# A helical minibinder against a DUF1413 domain

The binder covered one helical face of a DUF1413 domain-containing protein from Coriobacteriia, together with neighbouring strands and loops. This surface mixed basic and neutral polar side chains with a small nonpolar patch.

Target sequence: MNHAKWLEQARQYLDTNVKVGQTFECKSLFPEHKWNQLTRGERISFGQYFANEVKEGRIPGVIRIDRAKNNHSIYKKDN

Starting binder: SESEEEDDEIEGLMELLWDIILDVEDLVERAEASGSSLASALERIVNSLKSIRKSLVAFIEAQEEN

Computed backbone of the complex, before any changes:
Amino acid sequence: MNHAKWLEQARQYLDTNVKVGQTFECKSLFPEHKWNQLTRGERISFGQYFANEVKEGRIPGVIRIDRAKNNHSIYKKDN
Amino acid sequence: SESEEEDDEIEGLMELLWDIILDVEDLVERAEASGSSLASALERIVNSLKSIRKSLVAFIEAQEEN
Repeated sequence: MNHAKWLEQARQYLDTNVKVGQTFECKSLFPEHKWNQLTRGERISFGQYFANEVKEGRIPGVIRIDRAKNNHSIYKKDN
Repeated sequence: SESEEEDDEIEGLMELLWDIILDVEDLVERAEASGSSLASALERIVNSLKSIRKSLVAFIEAQEEN
């Protein structure tokens, strides 16, 4: 799995399909069938990578704001 | 049981653990900025949490092999 390529796809989805003020989980940024083809370990690894990029400010306009009942991180497009 | 639902909950728990680690790293930074004597203890806690998480990821990945 190439984290940088997956992140770029996630950024393109954020730019074109997610409105300011919308919340999402990391997996929401990908087609369900593509995400489900990853192994569990790959999904965990990318989730960690995405969280680091958000924390470091490398995904502009995205912040972590909450946690779902199933413990997944909830992010928001704030601009 | 439905393994897809269990996978989602396991993955959520691992996301939670990583977010806790990131939050404790922020506490280390805040402690360092304030000159608090807690900074080194918090850093040891971060390192321990990362080690625990690494072991859990290895366990999860080993289950993917079967």

All structures and changes in binding were computed, not measured.

The binder's first helix ran from target R40 and R43, past I44, Q48 and N52, to K55, while also touching R64, R67 and N70 through S73. Its second helix met target R40, I44 and Q48. Each trial made one or two swaps in the parent, the best binder so far.

## Trial 1: Q to S at position 63

This swap was predicted to make little or no difference to binding. Neither side chain, on the second helix, touched the target steadily, and the parent was kept.

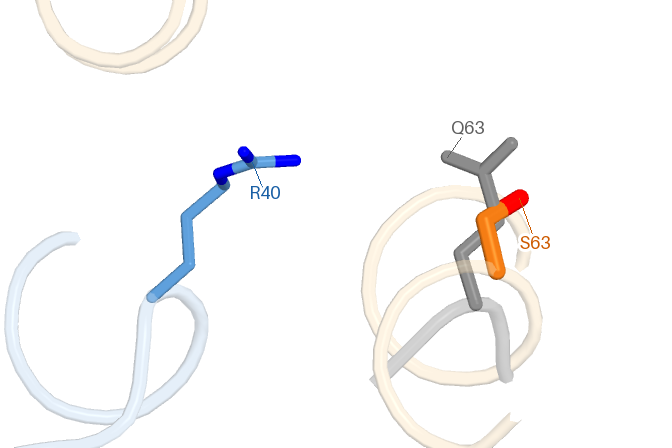
Q to S at position 63 near target R40, with the old side chain gray, the new one orange and the target blue. Throughout, dashed lines are the polar contacts of just the one model drawn; the description keeps to bonds found in a majority of the models.

## Trial 2: G to S at position 12, L to I at position 22

With both swaps, predicted binding was greatly weakened. In the parent's first helix, G12 made a backbone hydrogen bond to target H72, and L22 rested against target A51 and K55. The variant could not be placed reliably. Crowding by serine or a poor fit of β-branched isoleucine may have been responsible.

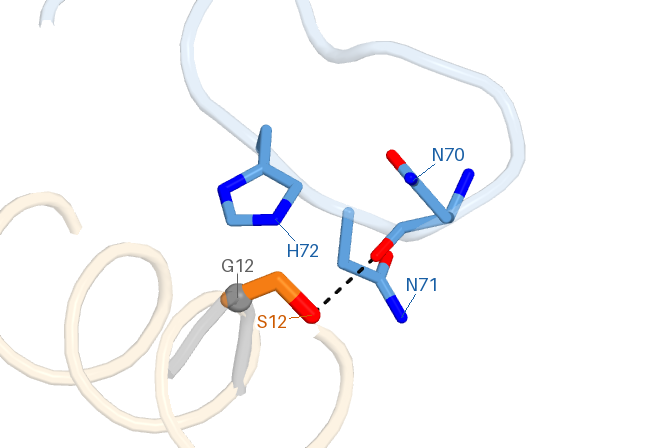
G to S at position 12, beside target N70, N71 and H72.

## Trial 3: M to R at position 14

The resulting binder was predicted to be far looser than the parent. Binder M14 had lain against target I44, and the variant had no dependable bound arrangement. A charge was plausibly unwelcome on that nonpolar surface.

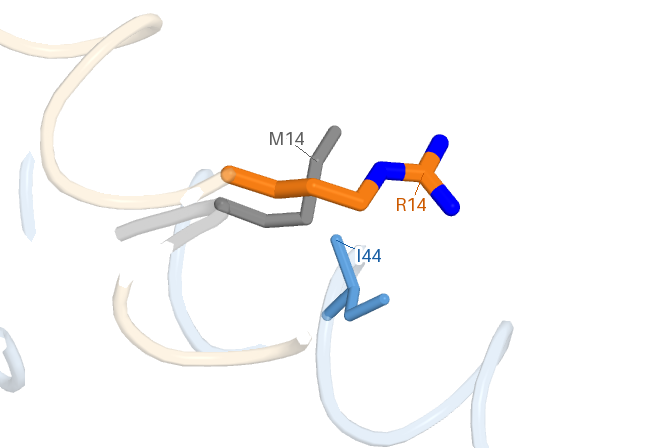
M to R at position 14, beside target I44.

## Trial 4: D to L at position 8, W to L at position 18

Predicted affinity after these swaps was reduced. Binder L8 kept a backbone hydrogen bond to target H72 but lost aspartate's salt bridge to K27 and side-chain hydrogen bonds to N70 and H72. Binder L18 still touched target Q48 but lacked tryptophan's packing and hydrogen bond with N52. Either loss could have mattered.

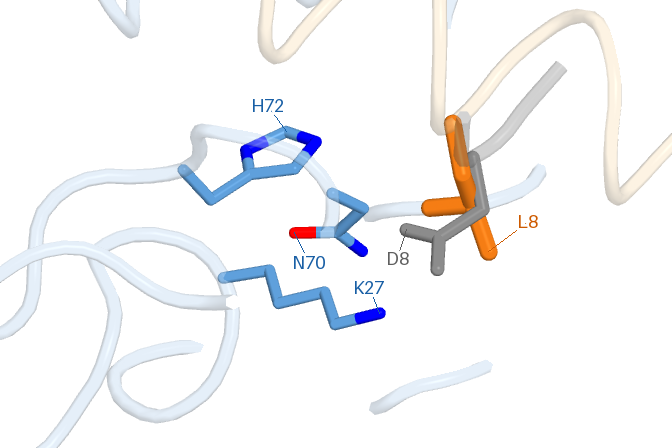
D to L at position 8, with target K27, N70 and H72.

## Trial 5: R to Y at position 53

This variant was predicted to engage the target more strongly and became the parent. On the second helix, R53 had touched and hydrogen-bonded to target Q48. Y53 kept only the packing, and binder G12 lost its bond to target H72. The contacts did not explain the gain, though removing a positive charge near a basic surface may have helped.

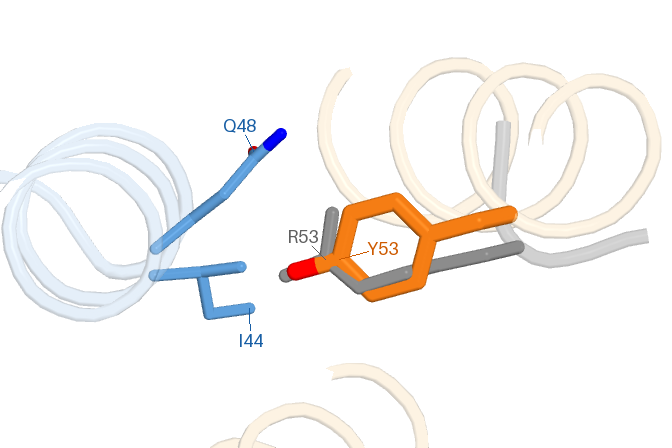
R to Y at position 53, with target I44 and Q48.

## Trial 6: L to R at position 16

The swap left predicted binding essentially unchanged and was not kept. Like leucine, binder R16 lay against target R67 and N71. It added a hydrogen bond to N71, perhaps offset by repulsion from R67.

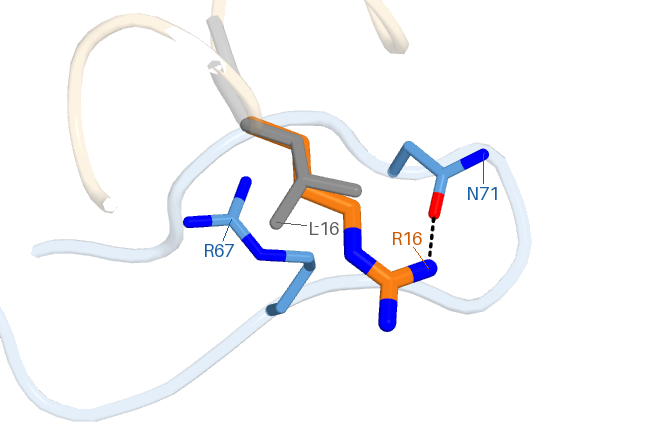
L to R at position 16, with target R67 and N71.

## Trial 7: D to I at position 7

Predicted binding was about the same, so the parent stayed. Binder I7 still touched target R40 but gave up aspartate's salt bridges to R40 and R43, while binder Y53 gained a hydrogen bond to target Q48. The bridges appeared dispensable, as ion pairs competing with water often are.

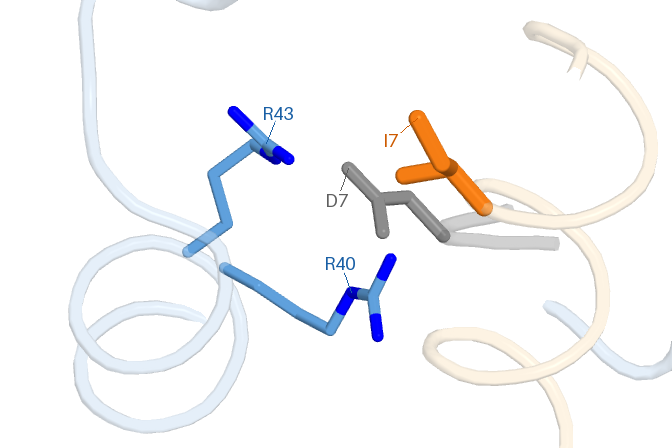
D to I at position 7, with target R40 and R43.

## Trial 8: D to L at position 7, D to T at position 26

The pair gave a binder predicted to be tighter, and both swaps were carried forward. Binder L7 leaned on target R40 without the former salt bridges, and position 26 only grazed target K55 before and after. New contacts elsewhere included binder E9 with target N70 and binder E64 with target T39. Leucine favors helices and may have suited the aliphatic stem of R40, but neither swap was tested alone.

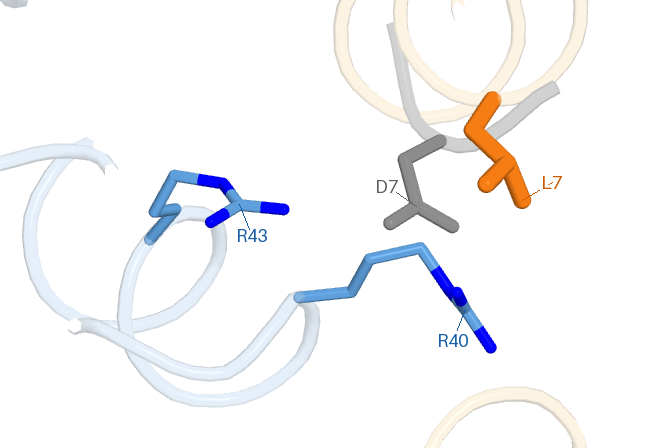
D to L at position 7, with target R40 and R43.

## Trial 9: E to Q at position 25, A to S at position 41

These swaps were predicted to impair binding severely. Neither position held a steady target contact in parent or variant. Binder D8 lost hydrogen bonds to target N70 and H72 and paired with R40, suggesting an indirect effect whose cause was unclear.

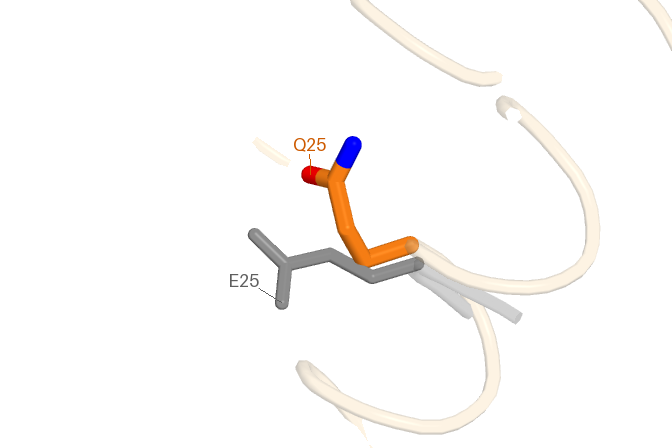
E to Q at position 25, with no target residue near enough to draw.

## Trial 10: E to N at position 4, L to R at position 16

Computed binding was much weaker than the parent's. Binder N4 hydrogen-bonded to target R40, where E4 had made no lasting contact, and binder R16 again bonded to target N71 close to the positive R67. Binder D8 lost its hydrogen bonds to target N70 and H72. R16 had been tolerated in an earlier parent, so it could not simply be blamed.

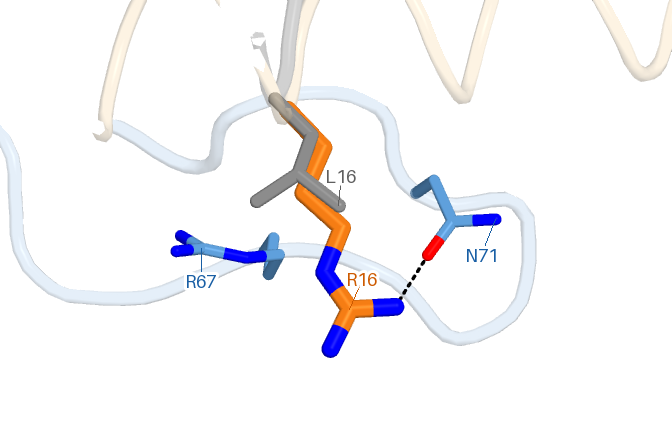
L to R at position 16, beside target R67 and N71.

## Trial 11: E to R at position 9, Q to E at position 63

The modelled binder was far looser than the parent. Binder R9 lost glutamate's contact with target N70, while position 63 remained unengaged. Neighbouring D8 also lost hydrogen bonds to target N70 and H72, so the charge reversal may have unsettled this edge, although E63 could have contributed.

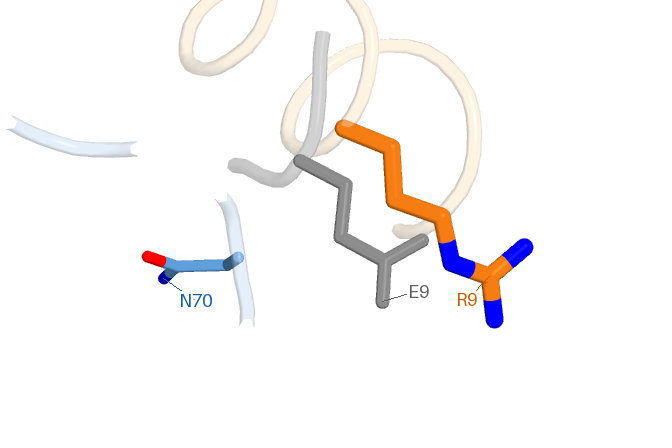
E to R at position 9, near target N70.

## Trial 12: D to S at position 8, E to W at position 11

Predicted affinity fell sharply. Binder D8 had paired with target K27 and bonded to N70 and H72. Binder E11 had nestled among target R40, R43 and I44, forming a salt bridge with R43. No reliable complex emerged, leaving lost charge pairing and tryptophan's bulk as possible causes.

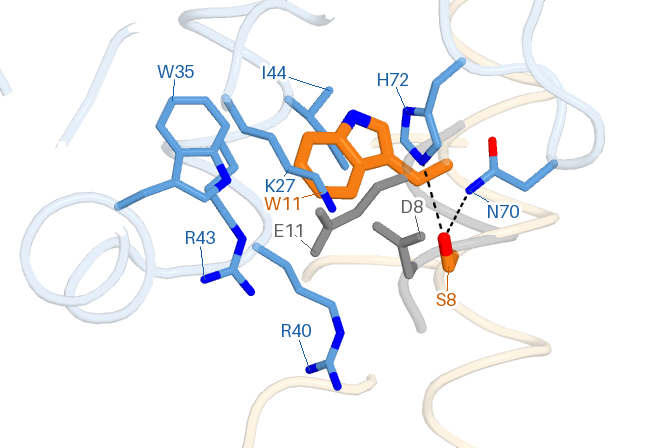
E to W at position 11 and D to S at position 8, with target K27, R40, R43, I44, N70 and H72.

## Trial 13: Y to L at position 53

This variant was predicted to engage the target far less strongly. Binder Y53 had both packed against and hydrogen-bonded to target Q48, which leucine scarcely reached. The salt bridge from binder E11 to target R43 and the hydrogen bond from binder W18 to target N52 also disappeared. Tyrosine's reach may have helped seat both helices.

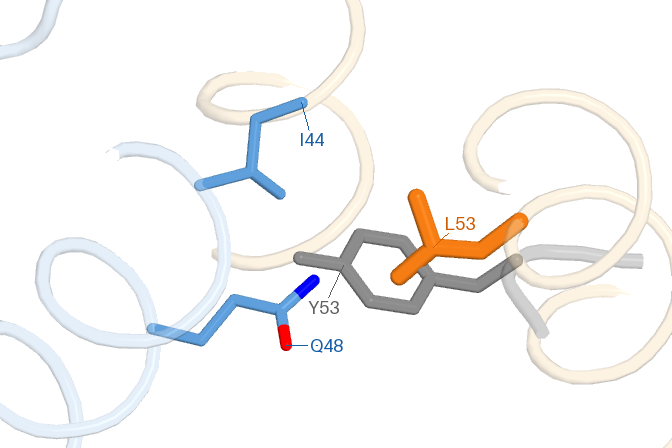
Y to L at position 53, with target I44 and Q48.

## Trial 14: M to A at position 14, E to F at position 15

Together these swaps were predicted to improve binding, and the variant became the parent. Binder A14 kept methionine's contact with target I44. Binder F15 traded glutamate's hydrogen bonds to target H72 and S73 for broader packing across R43, I44, G47 and H72. Glycine leaves room on a helix surface that a ring can fill. Such burial may have outweighed the accompanying loss of binder D8's bonds to target N70 and H72, though alanine's share was unknown.

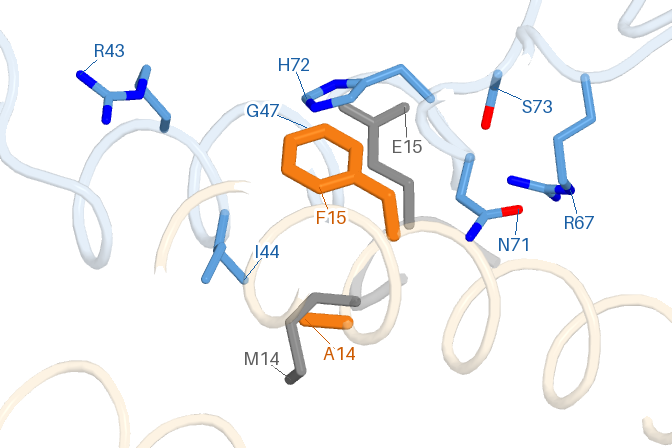
E to F at position 15 and M to A at position 14, with target R43, I44, G47, H72 and S73.

## Trial 15: L to R at position 16, S to G at position 37

Predicted binding weakened relative to the parent. Binder R16 gained hydrogen bonds to target N71 but lost leucine's packing on R67, and binder D19 lost its salt bridge to that same arginine. Position 37, in the binder's loop, made no steady target contact either way, although glycine could have added flexibility.

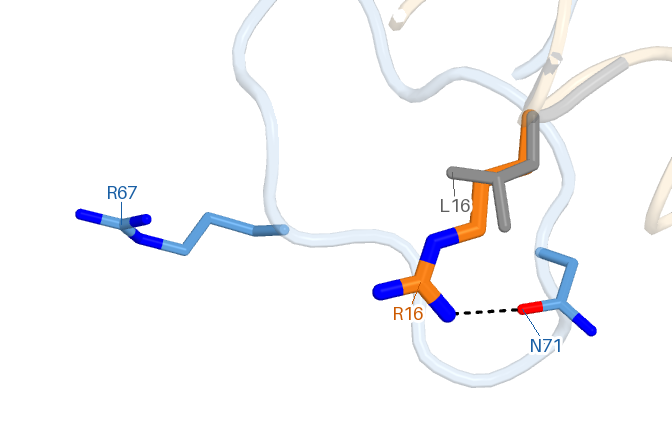
L to R at position 16, near target R67 and N71.

## Trial 16: L to R at position 16, N to Q at position 66

The result was a binder predicted to be looser, and the parent was retained. Binder R16 kept leucine's contacts and bonded to target N71, but brought positive charge close to R67. Position 66, at the binder's end, did not engage the target steadily before or after. Repulsion was plausible, but R16's earlier neutrality suggested that the parent or the second swap also mattered.

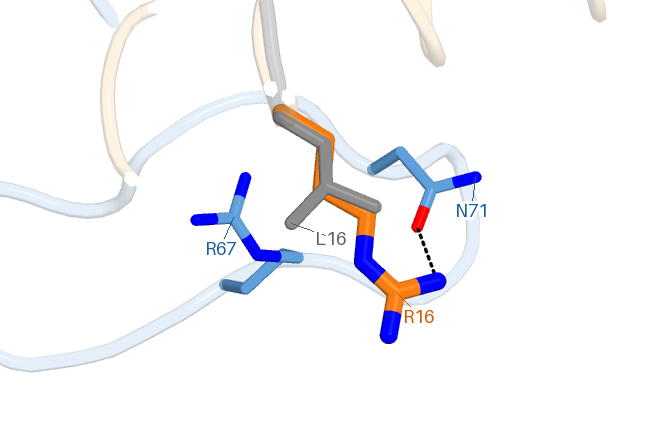
L to R at position 16, alongside target R67 and N71.

## What the target wanted from a binder

The best design came from trial 14 and was predicted to bind far better than the start, with a confidently modelled interface. It carried L7, A14, F15, T26 and Y53.

Final binder: SESEEELDEIEGLAFLLWDIILDVETLVERAEASGSSLASALERIVNSLKSIYKSLVAFIEAQEEN

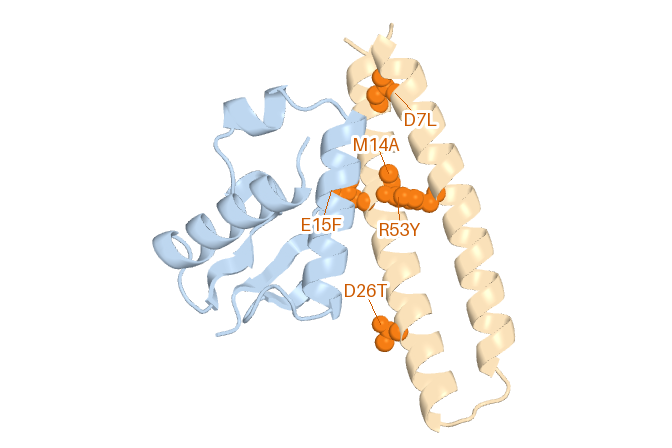
The final complex, with the target pale blue, the binder pale orange and side chains that differ from the start as orange spheres.

The predictions favored an aromatic centre on the binder: F15 over target I44 and G47, W18 against target Q48 and N52, and Y53 reaching target Q48. Only Y53 earned its gain in isolation. Nonpolar binder residues surrounded this centre, with L7, A14, L16 and L22 meeting target R40, I44, R67 and A51, respectively, and I60 covering target R40 and I44.

Acids complemented the basic rim. Binder D8 and E11 paired with target R40, E11 also with R43, and the untested D19 and D23 with target R64. Position 7, however, did not need its charge.

The predictions disfavored arginine at binder position 14 and leucine at 53, and arginine at 16 never brought a gain. Paired swaps that removed the acids at 8, 9 or 11, or altered G12 and L22 together, also fared poorly. Even positions without steady contacts, such as 25 and 41, were not safe to change together.